The starting design is a 116-residue nanobody modelled against a methyltransferase FkbM domain-containing protein from Segetibacter aerophilus.

Target sequence: MKIIDAGGNIGGTSIFFHNIFPGAKFIIVEPDNGNFDVLQKNIKQNNFGSYKLIKGGLWSKCCYLKIDRDFRDKNDWSVQVVESEKPTDLLGYDIAGLMKLGNFDTIDILKIDIEGAEKKVFDDFNSVSAFLSKTRFIAIEIHDEYNCREQINDCLLQNNFIFFTAGELTIGANKSLVFNVQSFLPANASNEFV

Starting nanobody: QVQLQESGGGLVQAGGSLRLSCAASGNLLIDMLLGWYRQAPGKEREFVAGIFLTGTNYADSVKGRFTISRDNAKNTVYLQMNSLKPEDTAVYYCAAGDISLQKRYWGQGTQVTVSS

Every structure and every effect on binding here is computed from a predicted model of the interface, and none is measured. Residues are numbered sequentially along each chain, without an antibody numbering scheme.

The binder sits on a largely hydrophobic surface. Its Leu33 (CDR1), Phe52 (CDR2) and Ile99 (CDR3), with framework Tyr37 and Phe47, gather around a target helix bearing Thr13, Phe16, Phe17 and Ile20. Binder Ile30, Asp31, Leu53 and Thr54 cover a neighbouring patch that includes target Phe137, Phe164, Ile171 and Phe184. Each step is compared with the parent, the best design so far, and all mutations are in the binder.

## Step 1: positions 34 and 100

The first step pairs p.Leu34Arg in CDR1 with p.Ser100Asn in CDR3. Leu34 only grazes target Ile20, and Ser100 brushes target Leu169. The variant scores far below the parent and has no reliable pose. Position 34 probably faces the nanobody's core, where a charge would be costly, but either mutation could be responsible.

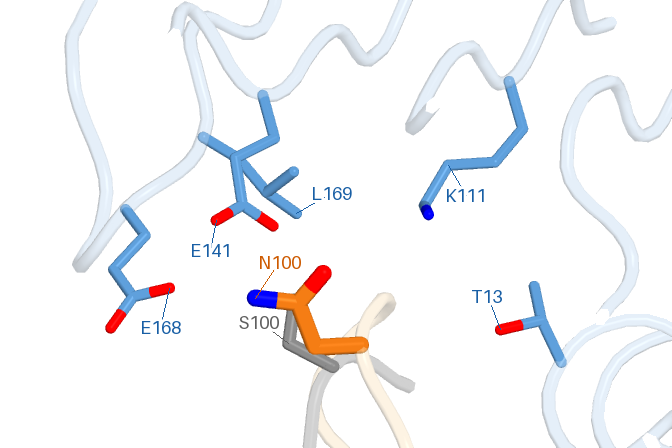
Position 100 in p.Ser100Asn near target Lys111, Glu141 and Leu169, with the old side chain gray, the new one orange and target residues blue. Each close-up shows one of several predicted models, with close polar atoms joined by dashes; only those that persist from model to model count as bonds in the text.

## Step 2: position 102

In CDR3, p.Gln102Met replaces a glutamine that lies against target Gly12 and Phe16. The mutation is predicted to be strongly deleterious, leaving the binder's placement uncertain. Methionine has a similar length but no amide, which suggests that this site needs a polar tip.

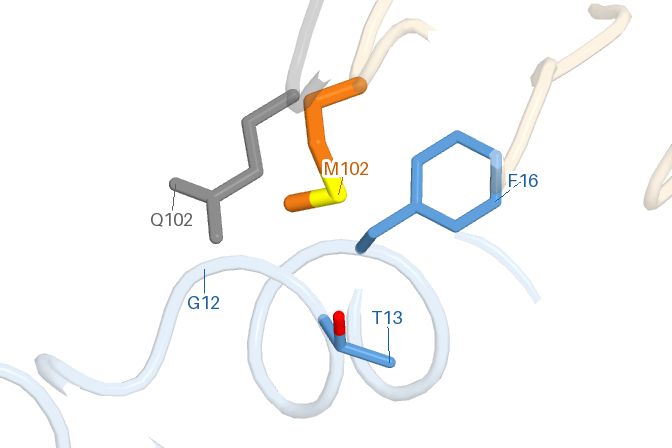
The p.Gln102Met site beside target Gly12, Thr13 and Phe16.

## Step 3: positions 52 and 99

Here p.Phe52Tyr accompanies p.Ile99Leu. Phe52 rests on target Phe17, Phe21 and Ile109. Ile99 contacts target Thr13, Phe16, Phe17, Lys111 and Leu169, and its backbone hydrogen-bonds to Thr13. The pair ranks far worse, with no dependable complex. A hydroxyl in a greasy pocket or a shifted side-chain branch could each spoil a close fit.

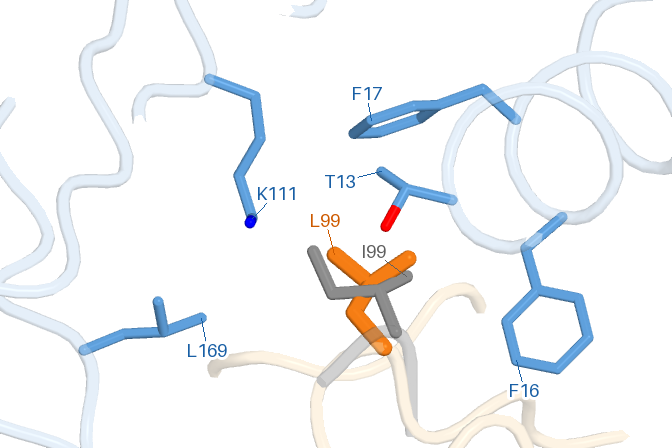
The p.Ile99Leu site among target Thr13, Phe16, Phe17, Lys111 and Leu169.

## Step 4: positions 98 and 104

Both p.Asp98Arg and p.Arg104Pro alter CDR3 residues that skim target Phe16, and Arg104 also lies near target Asn19. Together they are predicted to be severely damaging, and no clear pose emerges. Such faint contacts explain little, though a charge reversal or a rigid proline might reshape the loop.

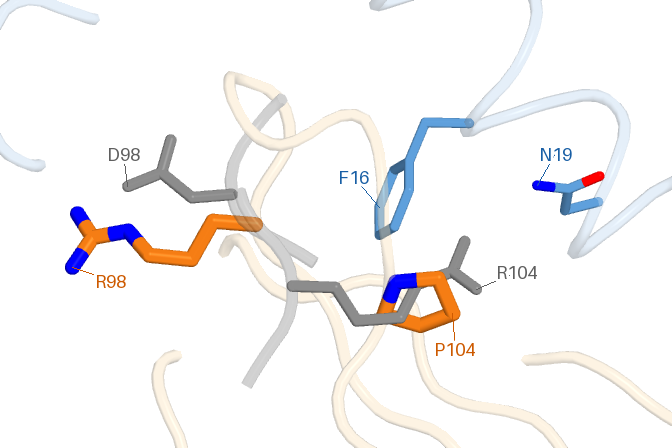
The p.Asp98Arg and p.Arg104Pro sites with target Phe16 and Asn19.

## Step 5: positions 31 and 54

This step combines p.Asp31Gly and p.Thr54Arg. Asp31 sits against target Ala166 and Ile171, and Thr54 against target Phe137. The result scores well below the parent, with no trustworthy placement. Glycine removes packing and may loosen CDR1, while arginine brings a long, charged side chain to a hydrophobic patch. Their effects cannot be separated.

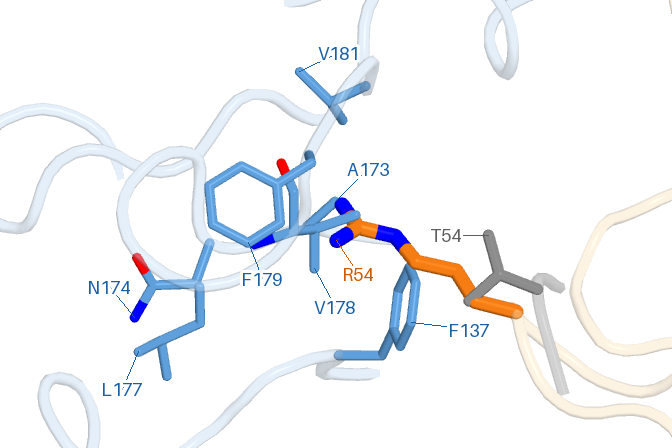
The p.Thr54Arg variant laid onto the parent's pose, near target Phe137, Val178 and Phe179.

## Step 6: position 30

The single mutation p.Ile30Met changes a CDR1 residue nestled against target Phe164, Phe184 and Pro186. It ranks much worse, and the model cannot settle on a pose. Both residues are hydrophobic, so isoleucine's compact, branched shape probably matters.

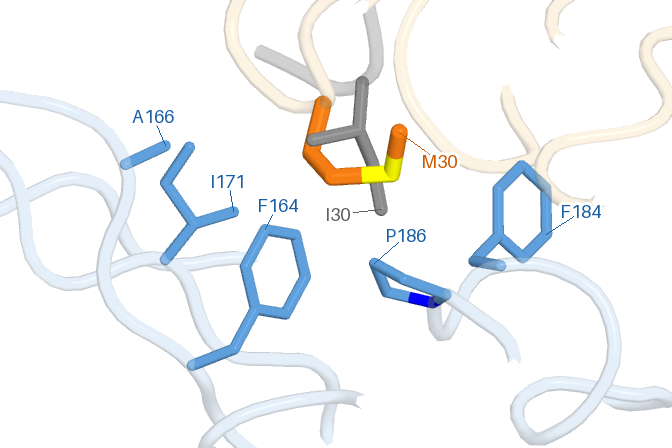
The p.Ile30Met site with target Phe164, Phe184 and Pro186.

## Step 7: positions 34 and 53

Next come p.Leu34Asp and p.Leu53Phe. Leu34 has only its glancing contact with target Ile20, whereas Leu53 packs against target Phe137 and Phe184. The combination is predicted to be highly deleterious and yields no convincing complex. As in step 1, a charge at position 34 may disturb the fold, though the larger ring at 53 could also crowd the interface.

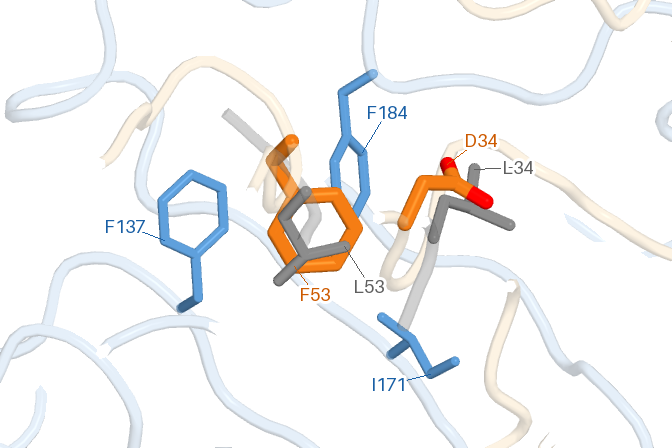
The p.Leu34Asp and p.Leu53Phe sites with target Phe137, Ile171 and Phe184.

## Step 8: position 57

In CDR2, p.Asn57Ser shortens a residue that hydrogen-bonds to the backbone of target Ile20 and leans on target Phe21. The variant scores above the parent and takes its place.

Ser57 keeps the Phe21 contact without the hydrogen bond, and binder Phe47 now reaches target Pro22. Binder Asp31 loses target Ile171, while binder Ile99 loses target Phe16 and its bond to Thr13. The smaller residue may let the binder settle differently, but these contacts do not clearly explain the gain.

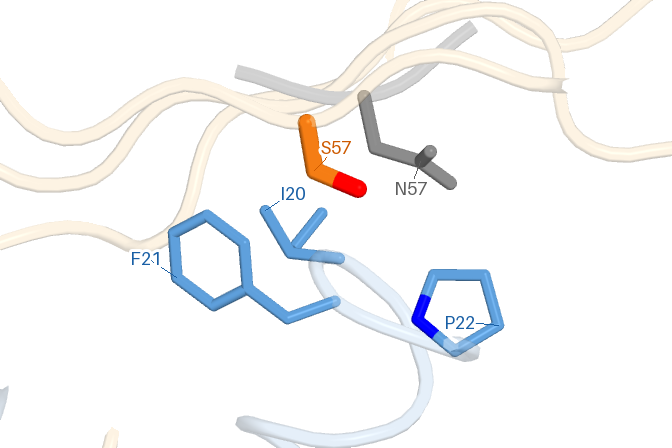
The p.Asn57Ser site beside target Ile20, Phe21 and Pro22.

## Step 9: positions 33 and 52

This step brings together p.Leu33Val and p.Phe52Trp. Leu33 touches target Phe16, Phe17 and Ile20, and Phe52 touches target Phe17, Phe21 and Ile109. The pair is predicted to be beneficial and is carried forward with Ser57.

Val33 retains leucine's partners. Trp52 keeps those of phenylalanine and extends to target Phe137, Ala139 and Ile171. Binder Ile30 also gains target Leu185, and binder Asp31 regains Ile171. The larger ring plausibly fills the space between helix and strands, perhaps with valine making room, although neither mutation is tested alone.

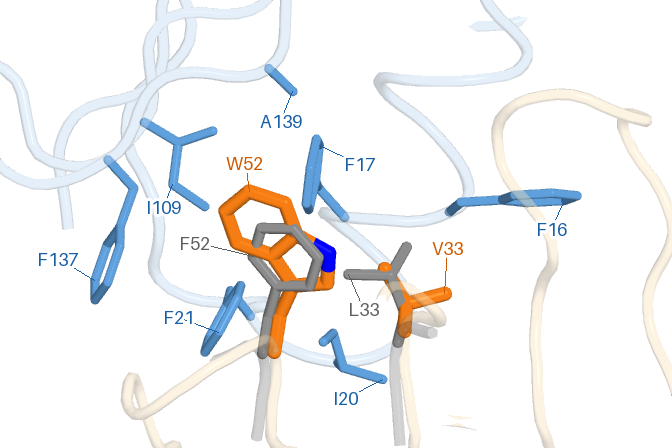
The p.Leu33Val and p.Phe52Trp sites with target Phe16, Phe17, Ile20, Ile109 and Phe137.

## Step 10: positions 52 and 54

Now p.Trp52Phe is paired with p.Thr54Leu. Trp52 spans the pocket from target Phe17 to Phe137, and Thr54 in this parent touches target Phe184. The variant ranks far worse, without a credible pose. Phenylalanine served in the starting design, but alongside the smaller Val33 it may leave a cavity. A contribution from Leu54 cannot be excluded.

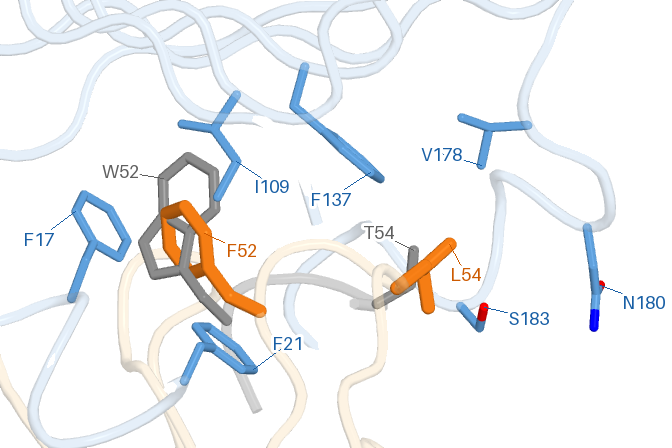
The p.Trp52Phe and p.Thr54Leu sites with target Phe17, Ile109, Phe137 and Ser183.

## Step 11: positions 100 and 102

The mutations p.Ser100Asp and p.Gln102Lys add opposite charges to CDR3. Ser100 lightly touches target Ala166, Glu168 and Leu169, while Gln102 lies on target Gly12 and hydrogen-bonds to target Thr13. The change is predicted to be very damaging, and the pose becomes uncertain. Aspartate might be repelled by Glu168, and lysine, like methionine earlier, lacks glutamine's amide.

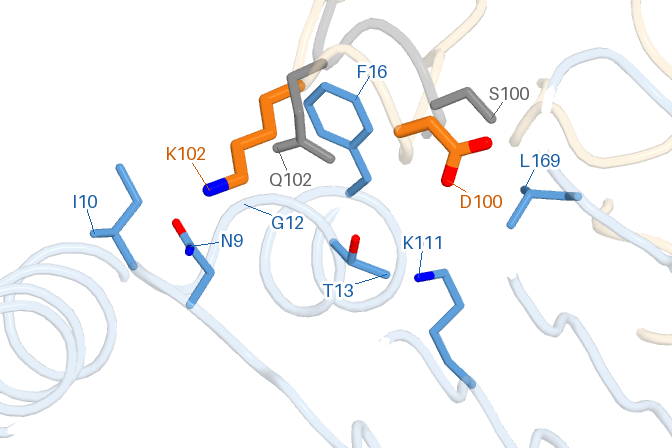
The p.Ser100Asp and p.Gln102Lys variant laid onto the parent's pose, near target Gly12, Thr13, Lys111 and Leu169.

## Step 12: positions 54 and 57

Here p.Thr54Leu is joined by p.Ser57Asn, which restores the starting residue. Thr54 contacts target Phe184. In this parent, Ser57 touches target Phe21 and hydrogen-bonds to the backbone of target Ile20. The pair ranks better and becomes the parent, retaining Val33 and Trp52.

Leu54 packs against target Phe137, Ser183 and Phe184, and Asn57 makes the same contacts as serine. Binder Ile99 gains backbone hydrogen bonds to target Thr13 and Lys111, plus packing on Lys111. Lost are the contacts of binder Ile30 with Leu185 and binder Phe47 with Pro22, and a bond from binder Tyr37 to the target's Asn19 backbone.

Leucine's wider hydrophobic reach is a plausible reason, though it is not isolated. Its acceptance here also points toward the loss of Trp52 as the trouble in step 10.

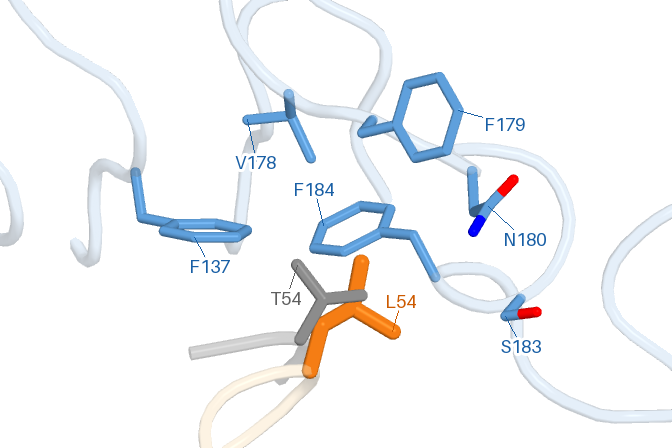
The p.Thr54Leu site with target Phe137, Ser183 and Phe184.

## Step 13: position 103

In CDR3, p.Lys103Gly removes a side chain that hardly meets target Phe16. The variant scores far below the parent and cannot be placed with confidence. The lost contact seems too small to account for this, so glycine may instead make the loop too flexible.

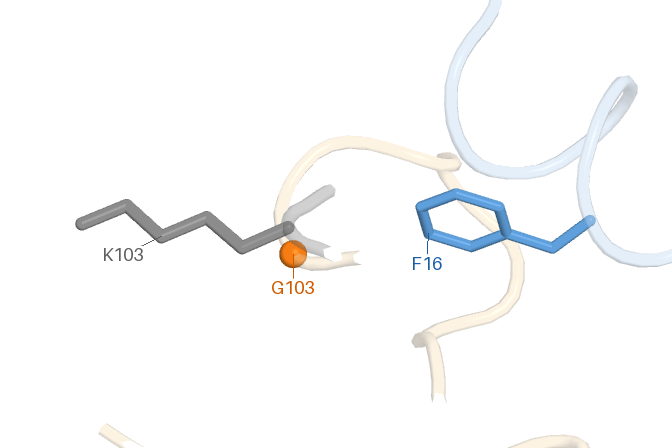
The p.Lys103Gly variant laid onto the parent's pose, beside target Phe16.

## Step 14: positions 53 and 104

This step couples p.Leu53Phe with p.Arg104Thr. Leu53 fits against target Phe137, Ile171 and Phe184, and Arg104 rests on target Phe16. The pair is predicted to be strongly deleterious, with no reliable pose. Phenylalanine may be too bulky, or threonine too short to reach Phe16. Both positions have now fared poorly twice, but always alongside another mutation.

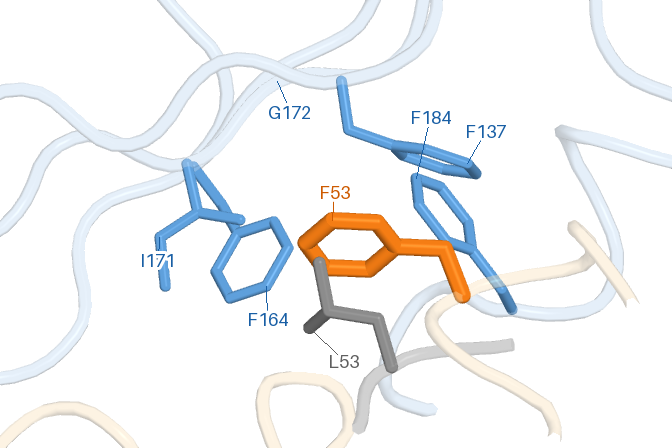
The p.Leu53Phe site with target Phe137, Phe164, Ile171 and Phe184.

## Step 15: position 99

The mutation p.Ile99Val trims a residue that packs against target Thr13, Phe17, Lys111 and Leu169 and bonds through its backbone to Thr13 and Lys111. It ranks far worse, and no convincing pose remains. Valine is just one carbon smaller, so this pocket seems to need isoleucine's full shape, which would also fit the result with leucine in step 3.

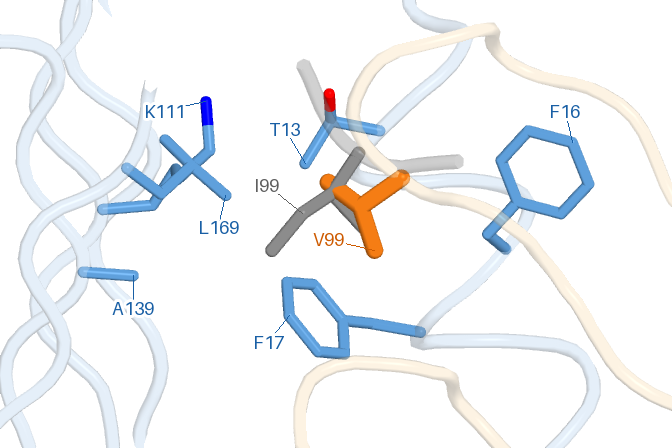
The p.Ile99Val site among target Thr13, Phe17, Lys111 and Leu169.

## The resulting design

The best design comes from step 12 and differs from the start by p.Leu33Val, p.Phe52Trp and p.Thr54Leu. It ranks far better than the starting nanobody, and its interface is predicted with confidence.

Final nanobody: QVQLQESGGGLVQAGGSLRLSCAASGNLLIDMVLGWYRQAPGKEREFVAGIWLLGTNYADSVKGRFTISRDNAKNTVYLQMNSLKPEDTAVYYCAAGDISLQKRYWGQGTQVTVSS

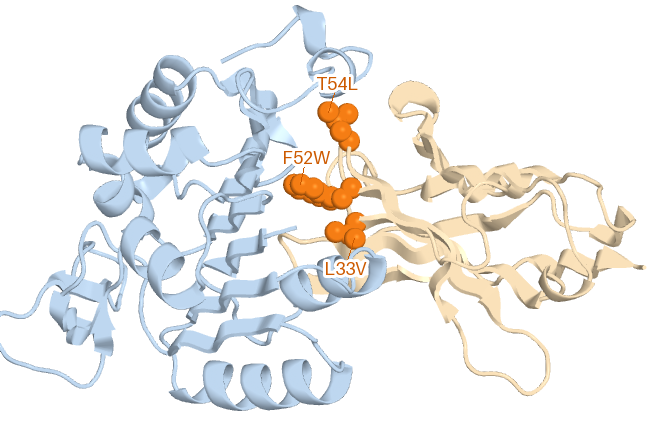
The whole final complex, with the target pale blue, the binder pale orange and side chains that differ from the start as orange spheres.

## What this target wants

The predictions favor closely fitted hydrophobic side chains. On the binder, that means a large aromatic Trp52 against target Phe17, Ile109 and Phe137, paired with a compact Val33 on the helix. Leu53 and Leu54 cover target Phe137 and Phe184. Binder Ile30, on target Phe164 and Pro186, and binder Ile99, between target Phe17 and Leu169, are best kept as isoleucine.

Polar groups complete the modelled interface. Binder Gln102 hydrogen-bonds to the backbone of target Gly12 and Thr13, binder Ser100 to target Glu141, and the Ile99 backbone to target Thr13 and Lys111. Binder position 57 accepts asparagine or serine, depending on context.

Single mutations argue against methionine at 30 or 102, valine at 99 and glycine at 103. Paired mutations warn less firmly against charges at 34 or 54, phenylalanine at 53, and changes to CDR3's charges or backbone. Even a residue that scarcely touches the target can matter to the predicted fit.